Antibody Fv design against Escherichia coli YacC

The target is the uncharacterized protein YacC from Escherichia coli O6:H1.

Target sequence: YALSESEAEDMADLTAVFVFLKNDCGYQNLPNGQIRRALVFFAQQNQWDLSNYDTFDMKALGEDSYRDLSGIGIPVAKKCKALARDSLSLLAYVK

Starting Fv, numbered sequentially along each chain: VH: QVQLVQSGAEVKKPGASVKVSCKAFGYASIFSYIHWVRQAPGQGLEWVGWIVLVFGYTNYAQKFQGRVTMTRDTSISTAYMELSRLRSDDTAVYYCARTQLSPRKLSIWGQGTMVTVSS VL: DIQMTQSPSSVSASVGDRVTIACRASESISNYLNWYQQRPGKAPQLLIYAASRLRSGVPSRFSGSGSGTDFTLTINSLQPEDFATYYCQQSYSLPWTFGGGTKLEIK

Computed backbone of the complex, before any changes:
């Protein structure tokens, strides 16, 4: 089987992180195309097969992840610093 | 596939502290939670608390507040739970478990660490 | 804290039987209800999440239902490997809390 449920959920989590950086952290010029390429690069590094990606409701999964990330009880500025530190390098690989 | 491996069994005296480790092997997103759940012999499951790996942010069940500290070292993919001022009713198997940001489920569990507190 | 009340505390049944386990939350938890199976000497394993969604690889004889405060785990056509203790758990709010467990014994 191609992408597992858990792998799809991990992809949705990473999508939510990039959306949070874009919408809440001042990275509003981050192109959606670069986000998509970073997600594909991430999947390739983990040797995940994306052939069934469209079978998942990735929009709903991503919205749930974003809501839960936003609900974590620390200041937005601290979230932004930590998330940028740990995720912006993926974007650098995929201009 | 992510696998969680915990440190070995511990025998402690009342009043001591214990620190249990939980190391992730395989892919482990730092954008996720490590939960700690304990089970006294013959008893049910009891949530102790969690740490959000990327932030180091913790939340503890009120029963353990002031006695438990959860930490992580992301450079070695390891989370820790330290429980202090041990008493005999802290005797239990301590599990670590992982959840993603969403859905909210404990999908991957460590093998458990037996902690025995006896005089 | 949200209290989870699980019933029965134990049940004895035969292979092929249908078993129903109930779980009640002290306040509405929407569909944030998970079910775990724990075999003797093993860590718990997730069976069902979001009240009714089967984890990949869980046999279709397991099903979950309910929302709000009242939830049910059903095992159709009980198999010998289903001998275990079952726990419900709410993930609506912190602290996350478990039901007291239901020990299923196979005759």
């Amino acid at each position: 089987y191609a992408l597992s449920e858990s792998e799809a959920e991990d992809m949705a989590d990473l999508t939510a992180v990039f959306v949070f950086l874009k919408n809440d952290c001042g990275y509003q010029n981050l192109p959606n195309g670069q986000i998509r390429r970073a997600l594909v690069f991430f999947a390739q590094q983990n040797q995940w097969d994306l052939s069934n990606y469209d079978t998942f409701d990735m929009k709903a999964l991503g919205e749930d992840s974003y809501r839960d990330l936003s609900g974590i009880g620390i200041p937005v500025a601290k979230k932004c610093k930590a998330l940028a530190r740990d995720s912006l390098s993926l974007l650098a690989y995929v201009k | 596939q992510v696998q969680l491996v915990q440190s070995g069994a511990e025998v402690k005296k009342p009043g001591a502290s214990v620190k249990v480790s939980c190391k992730a092997f395989g892919y482990a997103s730092i954008f996720s939670y490590i939960h700690w759940v304990r089970q006294a012999p013959g008893q049910g499951l009891e949530w102790v608390g969690w740490i959000v790996l990327v932030f180091g942010y913790t939340n503890y069940a009120q029963k353990f507040q002031g006695r438990v500290t959860m930490t992580r070292d992301t450079s070695i993919s390891t989370a820790y739970m330290e429980l202090s001022r041990l008493r005999s009713d802290d005797t239990a198997v301590y599990y670590c478990a992982r959840t993603q940001l969403s859905p909210r489920k404990l999908s991957i569990w460590g093998q458990g660490t037996m902690v025995t507190v006896s005089s | 804290d949200i209290q989870m009340t699980q019933s029965p505390s134990s049940v004895s049944a035969s292979v092929g039987d249908r078993v129903t386990i109930a779980c009640r939350a002290s306040e509405s938890i929407s569909n944030y209800l998970n079910w775990y199976q724990q075999r003797p000497g093993k860590a718990p394993q997730l069976l069902i999440y979001a009240a009714s969604r089967l984890r990949s690889g869980v046999p279709s004889r397991f099903s979950g239902s309910g929302s709000g405060t009242d939830f049910t785990l059903t095992i159709n056509s009980l198999q010998p490997e289903d001998f275990a203790t079952y726990y419900c758990q709410q993930s609506y709010s912190l602290p996350w809390t478990f039901g007291g467990g239901t020990k299923l014994e196979i005759k």

All structures and outcomes described here are computed predictions, and none has been measured in an experiment.

The first trial, VH Phe31Tyr/Gln100Pro, leaves predicted affinity about the same. VH Tyr31 keeps the ring's contacts with target Leu14, Val17 and Leu83 and adds a hydrogen bond to Ser87. VH Pro100 gives up hydrogen bonds to target Ser6 and Asp10 and rests against Glu9. The starting design remains the current lead.

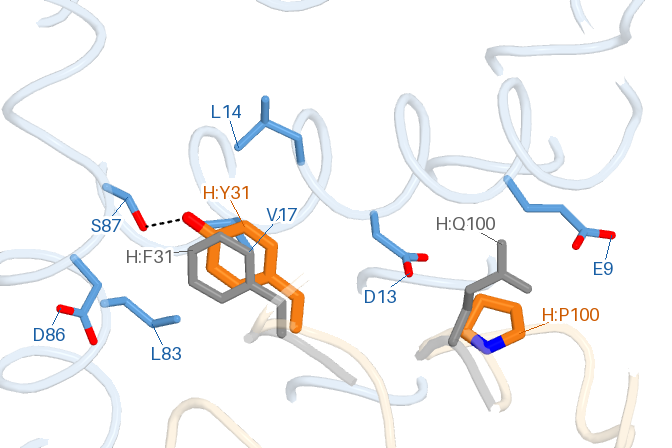
VH Phe31Tyr/Gln100Pro near target Glu9, Leu14 and Ser87, with old side chains gray, new ones orange and target residues blue. Dashes in these pictures mark polar contacts in a single prediction; the discussion ignores those that don't recur across predictions.

Trial 2, VH Lys105Arg, is predicted to be harmless, with no gain. Either side chain forms a salt bridge with target Glu9, so the two positive groups appear interchangeable here. The swap is not kept.

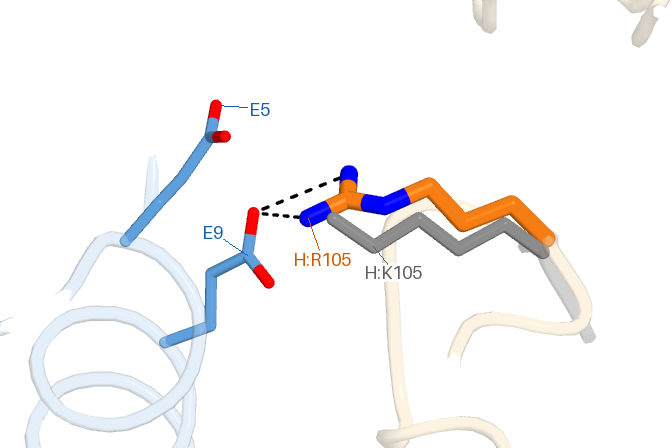
VH Lys105Arg with target Glu5 and Glu9.

In trial 3, VH Phe31His makes little difference to predicted binding and is set aside. The smaller, more polar ring still meets target Val17 but no longer reaches Leu14 or Leu83, which suggests some tolerance at this position.

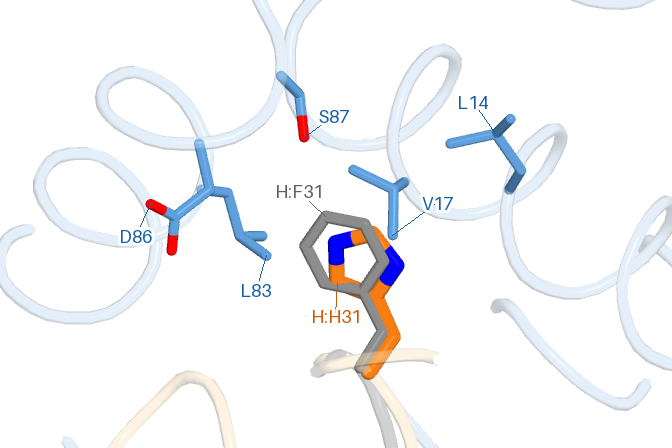
VH Phe31His with target Leu14, Val17 and Leu83.

Trial 4 combines VH Tyr57Lys/Leu101Phe/Lys105Arg with VL Tyr32Asp, and predicted affinity increases. VH Phe101 preserves the backbone hydrogen bond to target Asp13 and extends to the hydrophobic Leu69 and Ile72. VH Lys57 still bonds to the backbone of target Gly73 but loses Ile72, VH Arg105 keeps the bridge to target Glu9, and VL Asp32 makes no lasting contact. The phenyl ring's added reach is a plausible cause, though it is not tested alone. This design becomes the current lead.

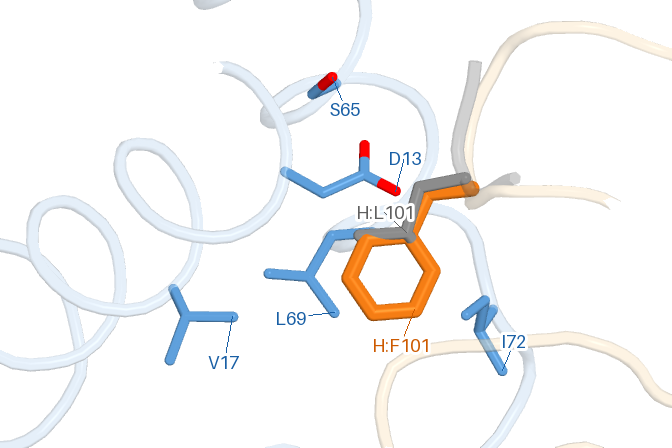
VH Leu101Phe with target Asp13, Leu69 and Ile72.

Trial 5, VH Ser102Trp/Arg105Asn, is predicted to be harmful and is dropped. VH Trp102 replaces serine's hydrogen bond to target Asp68 with one to Asp64, while VH Asn105 loses the salt bridge to target Glu9. Removing a positive charge from this acidic surface may be the cost, but the bulky indole could also contribute.

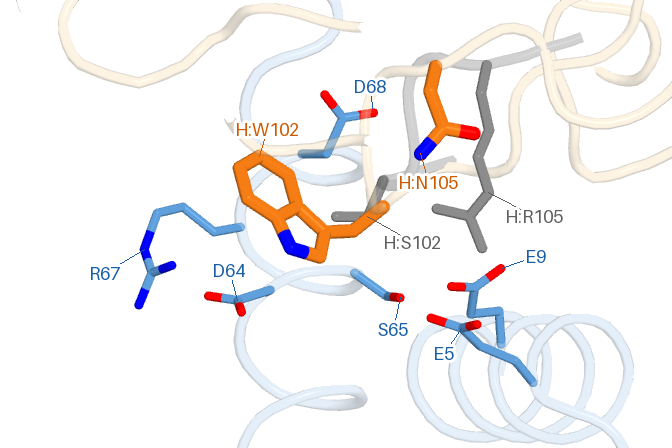
VH Ser102Trp/Arg105Asn with target Glu9, Asp64 and Asp68.

With VH Val52Ile in trial 6, predicted binding is slightly stronger. Valine has no consistent contact with the target, whereas isoleucine, one carbon larger, reaches target Ile72. A little extra hydrophobic contact fits the small gain, and the swap joins the current lead.

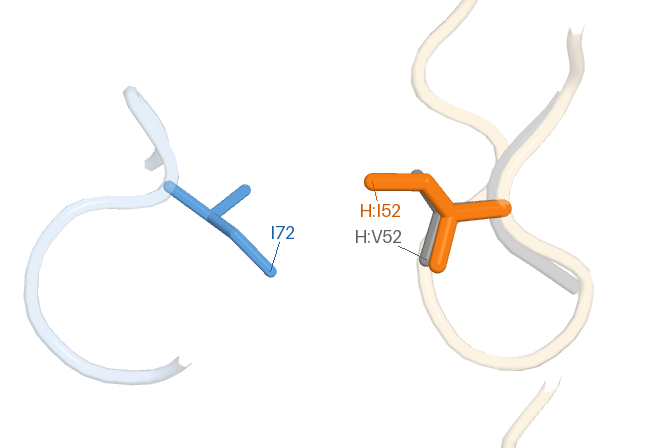
VH Val52Ile with target Ile72.

Trial 7, VH Ile30Thr/Gln100Gly, is expected to give a stronger binder. VH Thr30 offers target Asp86 a hydrogen bond where isoleucine laid only hydrocarbon against the carboxylate. VH Gly100 surrenders glutamine's hydrogen bonds to target Ser6 and Asp10, while neighbouring VH Phe101 gains contact with target Leu83. A better polar match, more room for the loop to settle, or both could be responsible. Both swaps are carried forward.

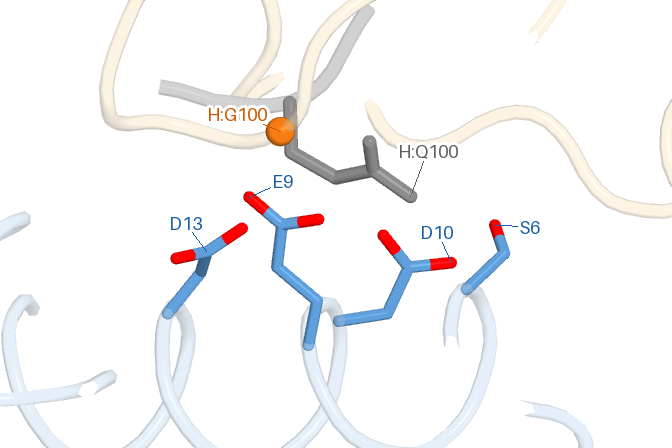
VH Gln100Gly with target Ser6, Glu9, Asp10 and Asp13.

Trial 8 makes VH Ile52Tyr/Gly100Tyr/Arg104Lys/Arg105Ala, and predicted affinity decreases sharply. The complex cannot be modelled reliably, so the new contacts are unknown. Crowding by the tyrosines is possible, and alanine cannot replace the salt bridges from VH Arg105 to target Glu9 and Asp64. The current lead stands.

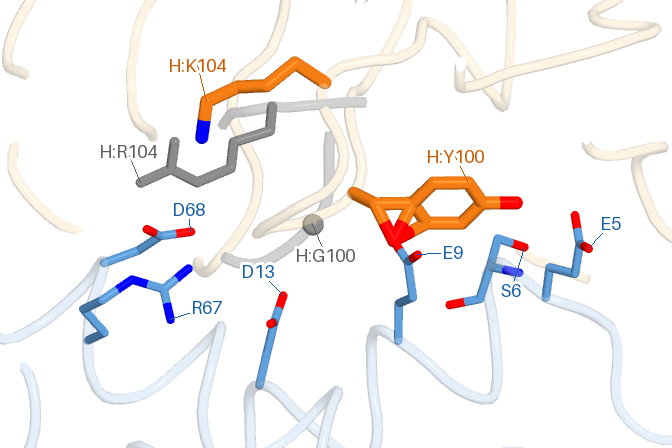
VH Gly100Tyr/Arg104Lys with target Glu9, Asp13, Arg67 and Asp68.

In trial 9, VH Gly100Arg weakens predicted binding and is not kept. Glycine only grazes target Glu9 and Asp13, whereas arginine forms a salt bridge with Asp13 and a hydrogen bond with Ser65. However, VH Phe101 loses its backbone hydrogen bond to target Asp13 and its contact with Val17. The long side chain seems to win its own contacts at its neighbour's expense.

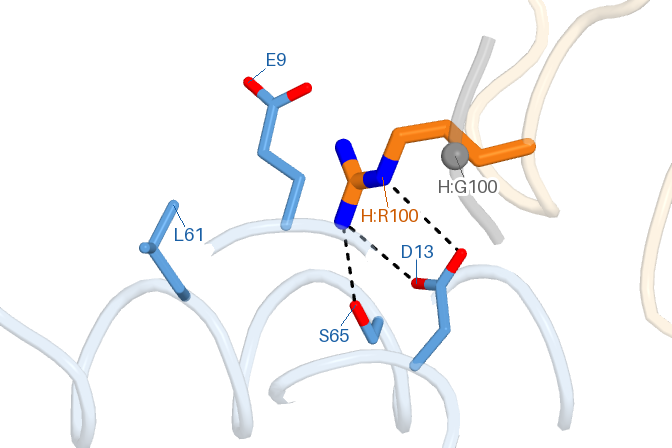
VH Gly100Arg with target Glu9, Asp13 and Ser65.

Trial 10, VH Lys57Glu/Ser102Arg, is predicted to be neutral, leaving the current lead in place. VH residue 57 touches target Ile74 with either charge. VH Arg102 trades the hydrogen bond to target Asp68 for salt bridges to Glu9 and Asp64, but VH Arg105 loses its own bridge to Asp64, so the arginines may be competing for partners.

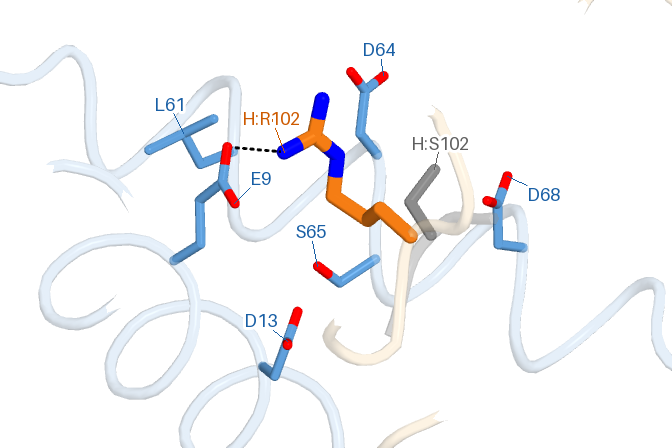
VH Ser102Arg with target Glu9, Asp64 and Asp68.

Trial 11, VH Val54Trp/Gly100Lys, is expected to give a much weaker binder and is discarded. No dependable structure emerges to explain why. In the current lead, VH Val54 sits against target Ala82, Leu83 and Asp86, where tryptophan may not fit, and lysine at VH 100 may disturb the loop as arginine appears to.

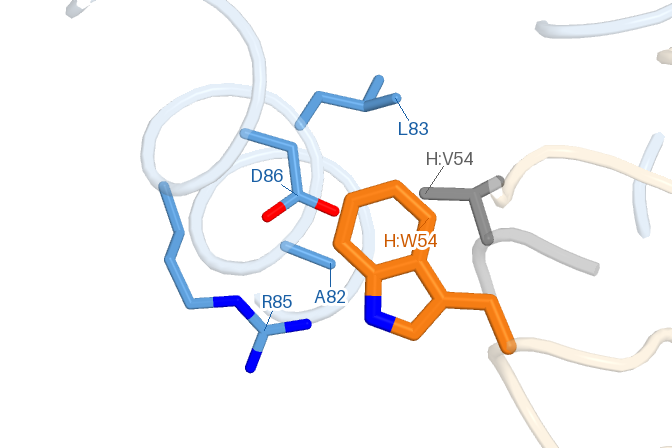
VH Val54Trp with target Ala82, Leu83, Arg85 and Asp86.

With VH Phe55Leu in trial 12, predicted affinity is essentially unchanged. Leucine retains target Ile72 and Ile74 but loses Leu69, Lys79, Ala82 and Leu83. The contacts do not explain why this loss is tolerated. The current lead keeps phenylalanine.

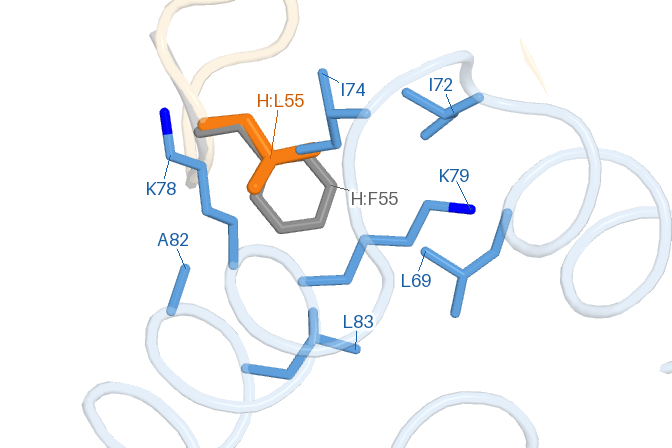
VH Phe55Leu with target Leu69, Ile72, Ile74 and Leu83.

Trial 13 joins VH Phe31Tyr/Lys57Tyr/Gly100Arg with VL Asp32Tyr, and predicted binding is far weaker. VH Tyr31 loses target Leu14 and Ser87, while VH Arg100 bridges to target Glu9 and Asp10. VH Tyr57 still meets target Ile74, and VL Tyr32 finds no stable partner. The arginine is a likely contributor given trial 9, but may not account for the whole drop. None of these swaps is kept.

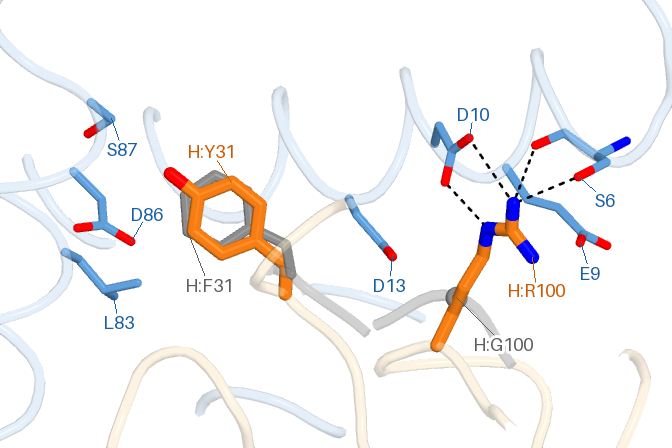
VH Phe31Tyr/Gly100Arg with target Glu9, Asp10, Leu83 and Asp86.

Trial 14, VH Gly100Ser, is predicted to be harmless but does not displace the current lead. Serine rests against target Glu9, which glycine only brushes, and the VH Phe101 backbone hydrogen bond survives. A small side chain apparently fits here.

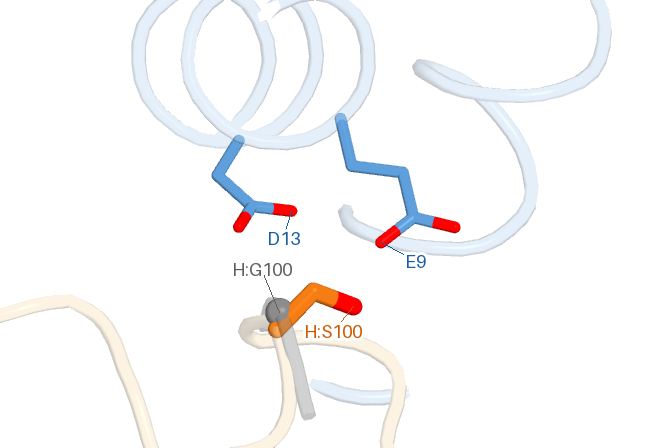
VH Gly100Ser with target Glu9 and Asp13.

In trial 15, VH Thr30Asn/Phe101Ile leaves predicted binding level and is not adopted. VH Asn30 maintains the hydrogen bond to target Asp86. VH Ile101 holds on to target Asp13 and Leu69, exchanging Val17 and Leu83 for Ser65 and Asp68. Each swap preserves the character of its position, which may be why the pair is tolerated.

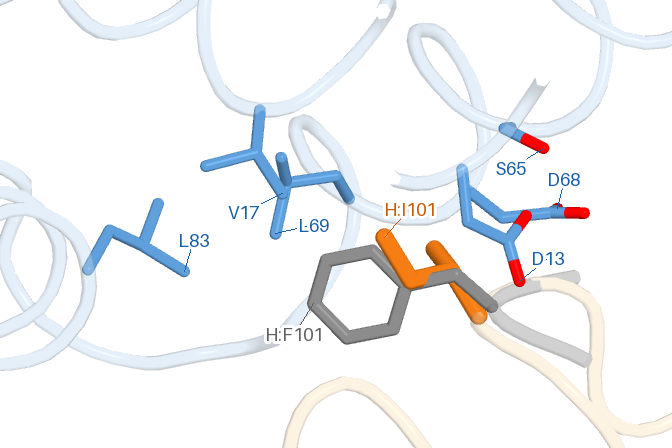
VH Phe101Ile with target Asp13, Val17, Leu69 and Leu83.

Trial 16 makes VH Thr30Tyr/Phe101Gly, and predicted affinity decreases. VH Tyr30 spreads over target Leu14, Phe42, Asp86 and Ser87 but lacks threonine's hydrogen bond. VH Gly101 retains only the backbone bond to target Asp13, and VH Phe31 loses target Leu14 and Val17. Lost hydrophobic contact is a likely cause, though the swaps cannot be separated. Both are dropped.

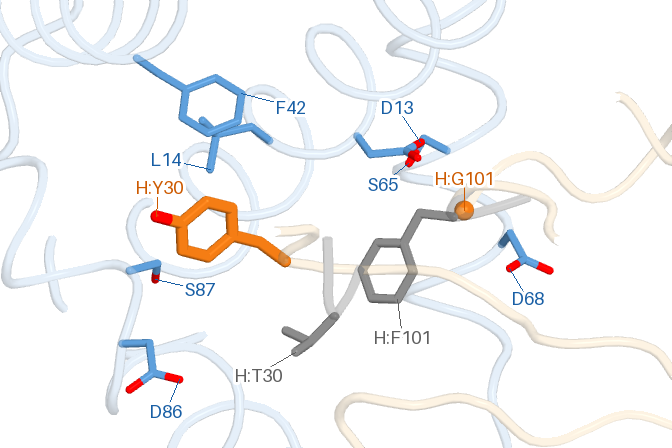
VH Thr30Tyr/Phe101Gly with target Asp13, Leu14, Phe42 and Asp86.

Trial 17 pairs VH Ile52Met with VL Arg55Tyr, with no real change in predicted affinity. Methionine meets target Ile72 as isoleucine does. VL Tyr55 lies against target Glu5, which arginine scarcely reached, and bonds to the Ser6 backbone. Contacts lost by VH Val54 and Phe55 may offset this, and the current lead stays.

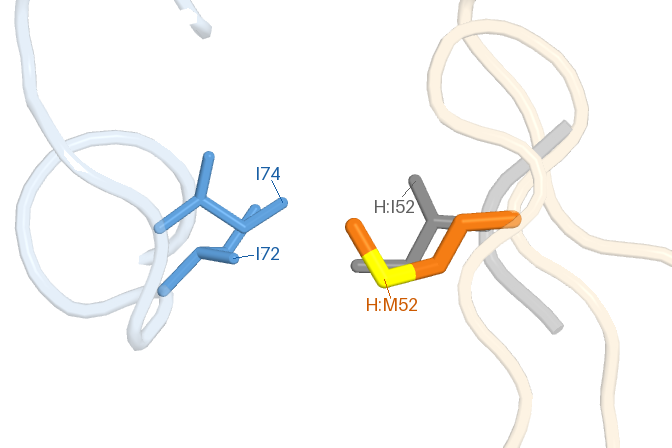
VH Ile52Met with target Ile72 and Ile74.

Trial 18, VH Phe31Trp/Ile52Leu/Ser102Ala with VL Arg55Tyr, is predicted to be very harmful and is rejected. VH Trp31 gains target Asp13 but loses Leu83, and VH Ala102 gives up the hydrogen bond to target Asp68. VH Leu52 and VL Tyr55 touch target Ile72 and Glu5, respectively. VH Val54 and Phe55 shed contacts as in the neutral trial 17, so the larger ring or missing hydroxyl may matter more, though neither is isolated.

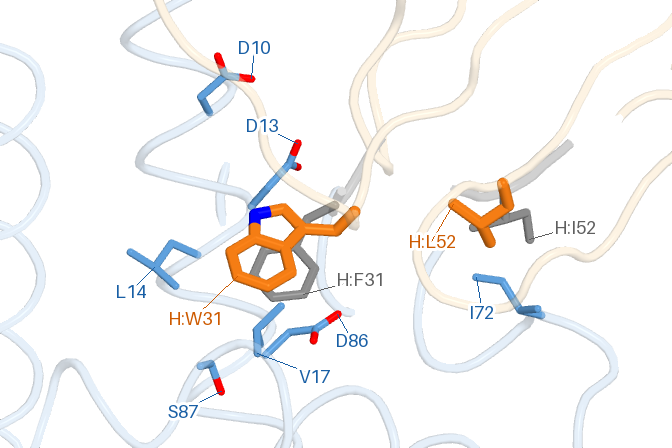
VH Phe31Trp/Ile52Leu with target Asp13, Leu14, Val17 and Ile72.

The best design overall comes from trial 7 and is expected to be a far stronger binder than the start. It carries VH Ile30Thr/Val52Ile/Tyr57Lys/Gln100Gly/Leu101Phe/Lys105Arg and VL Tyr32Asp.

Final Fv: VH: QVQLVQSGAEVKKPGASVKVSCKAFGYASTFSYIHWVRQAPGQGLEWVGWIILVFGKTNYAQKFQGRVTMTRDTSISTAYMELSRLRSDDTAVYYCARTGFSPRRLSIWGQGTMVTVSS VL: DIQMTQSPSSVSASVGDRVTIACRASESISNDLNWYQQRPGKAPQLLIYAASRLRSGVPSRFSGSGSGTDFTLTINSLQPEDFATYYCQQSYSLPWTFGGGTKLEIK

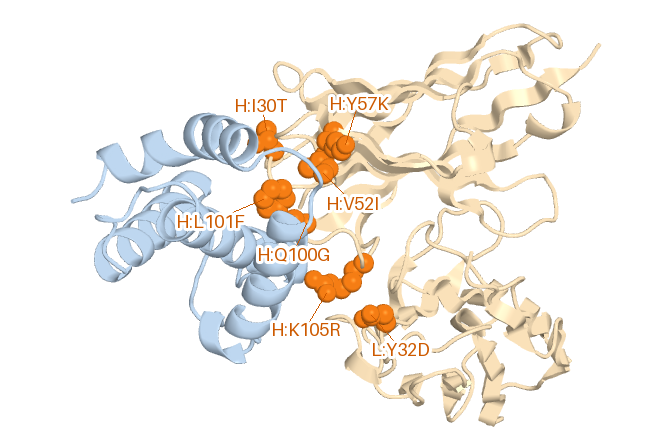
The final complex, with the target pale blue, the binder pale orange and side chains that differ from the start as orange spheres.

The predictions favor an interface carried mainly by VH, with hydrophobic side chains covering target Leu14, Val17, Leu69, Ile72, Ile74 and Leu83. VH Phe31, Ile52, Val54, Phe55 and Phe101 provide that cover, and methionine at 52, leucine at 55 and isoleucine at 101 appear acceptable. VH Tyr27 extends it to target Phe42 and Trp48.

For the target's acidic residues, the predictions favor polar or positive partners: threonine or asparagine at VH 30 for Asp86, VH Arg98 for Asp10, VH Ser102 and Arg104 for Asp68, and a positive charge at VH 105 for Glu9. VH 57 appears to accept either charge. VH 100 does best as glycine or serine, with the backbone bond from VH 101 to target Asp13 intact.

The clearest thing to avoid is arginine at VH 100, despite the acidic surroundings. On the less certain evidence of combined swaps, the predictions also disfavor lysine or tyrosine there, tryptophan at VH 31, 54 or 102, removing the side chain at VH 101 and neutralizing VH 105.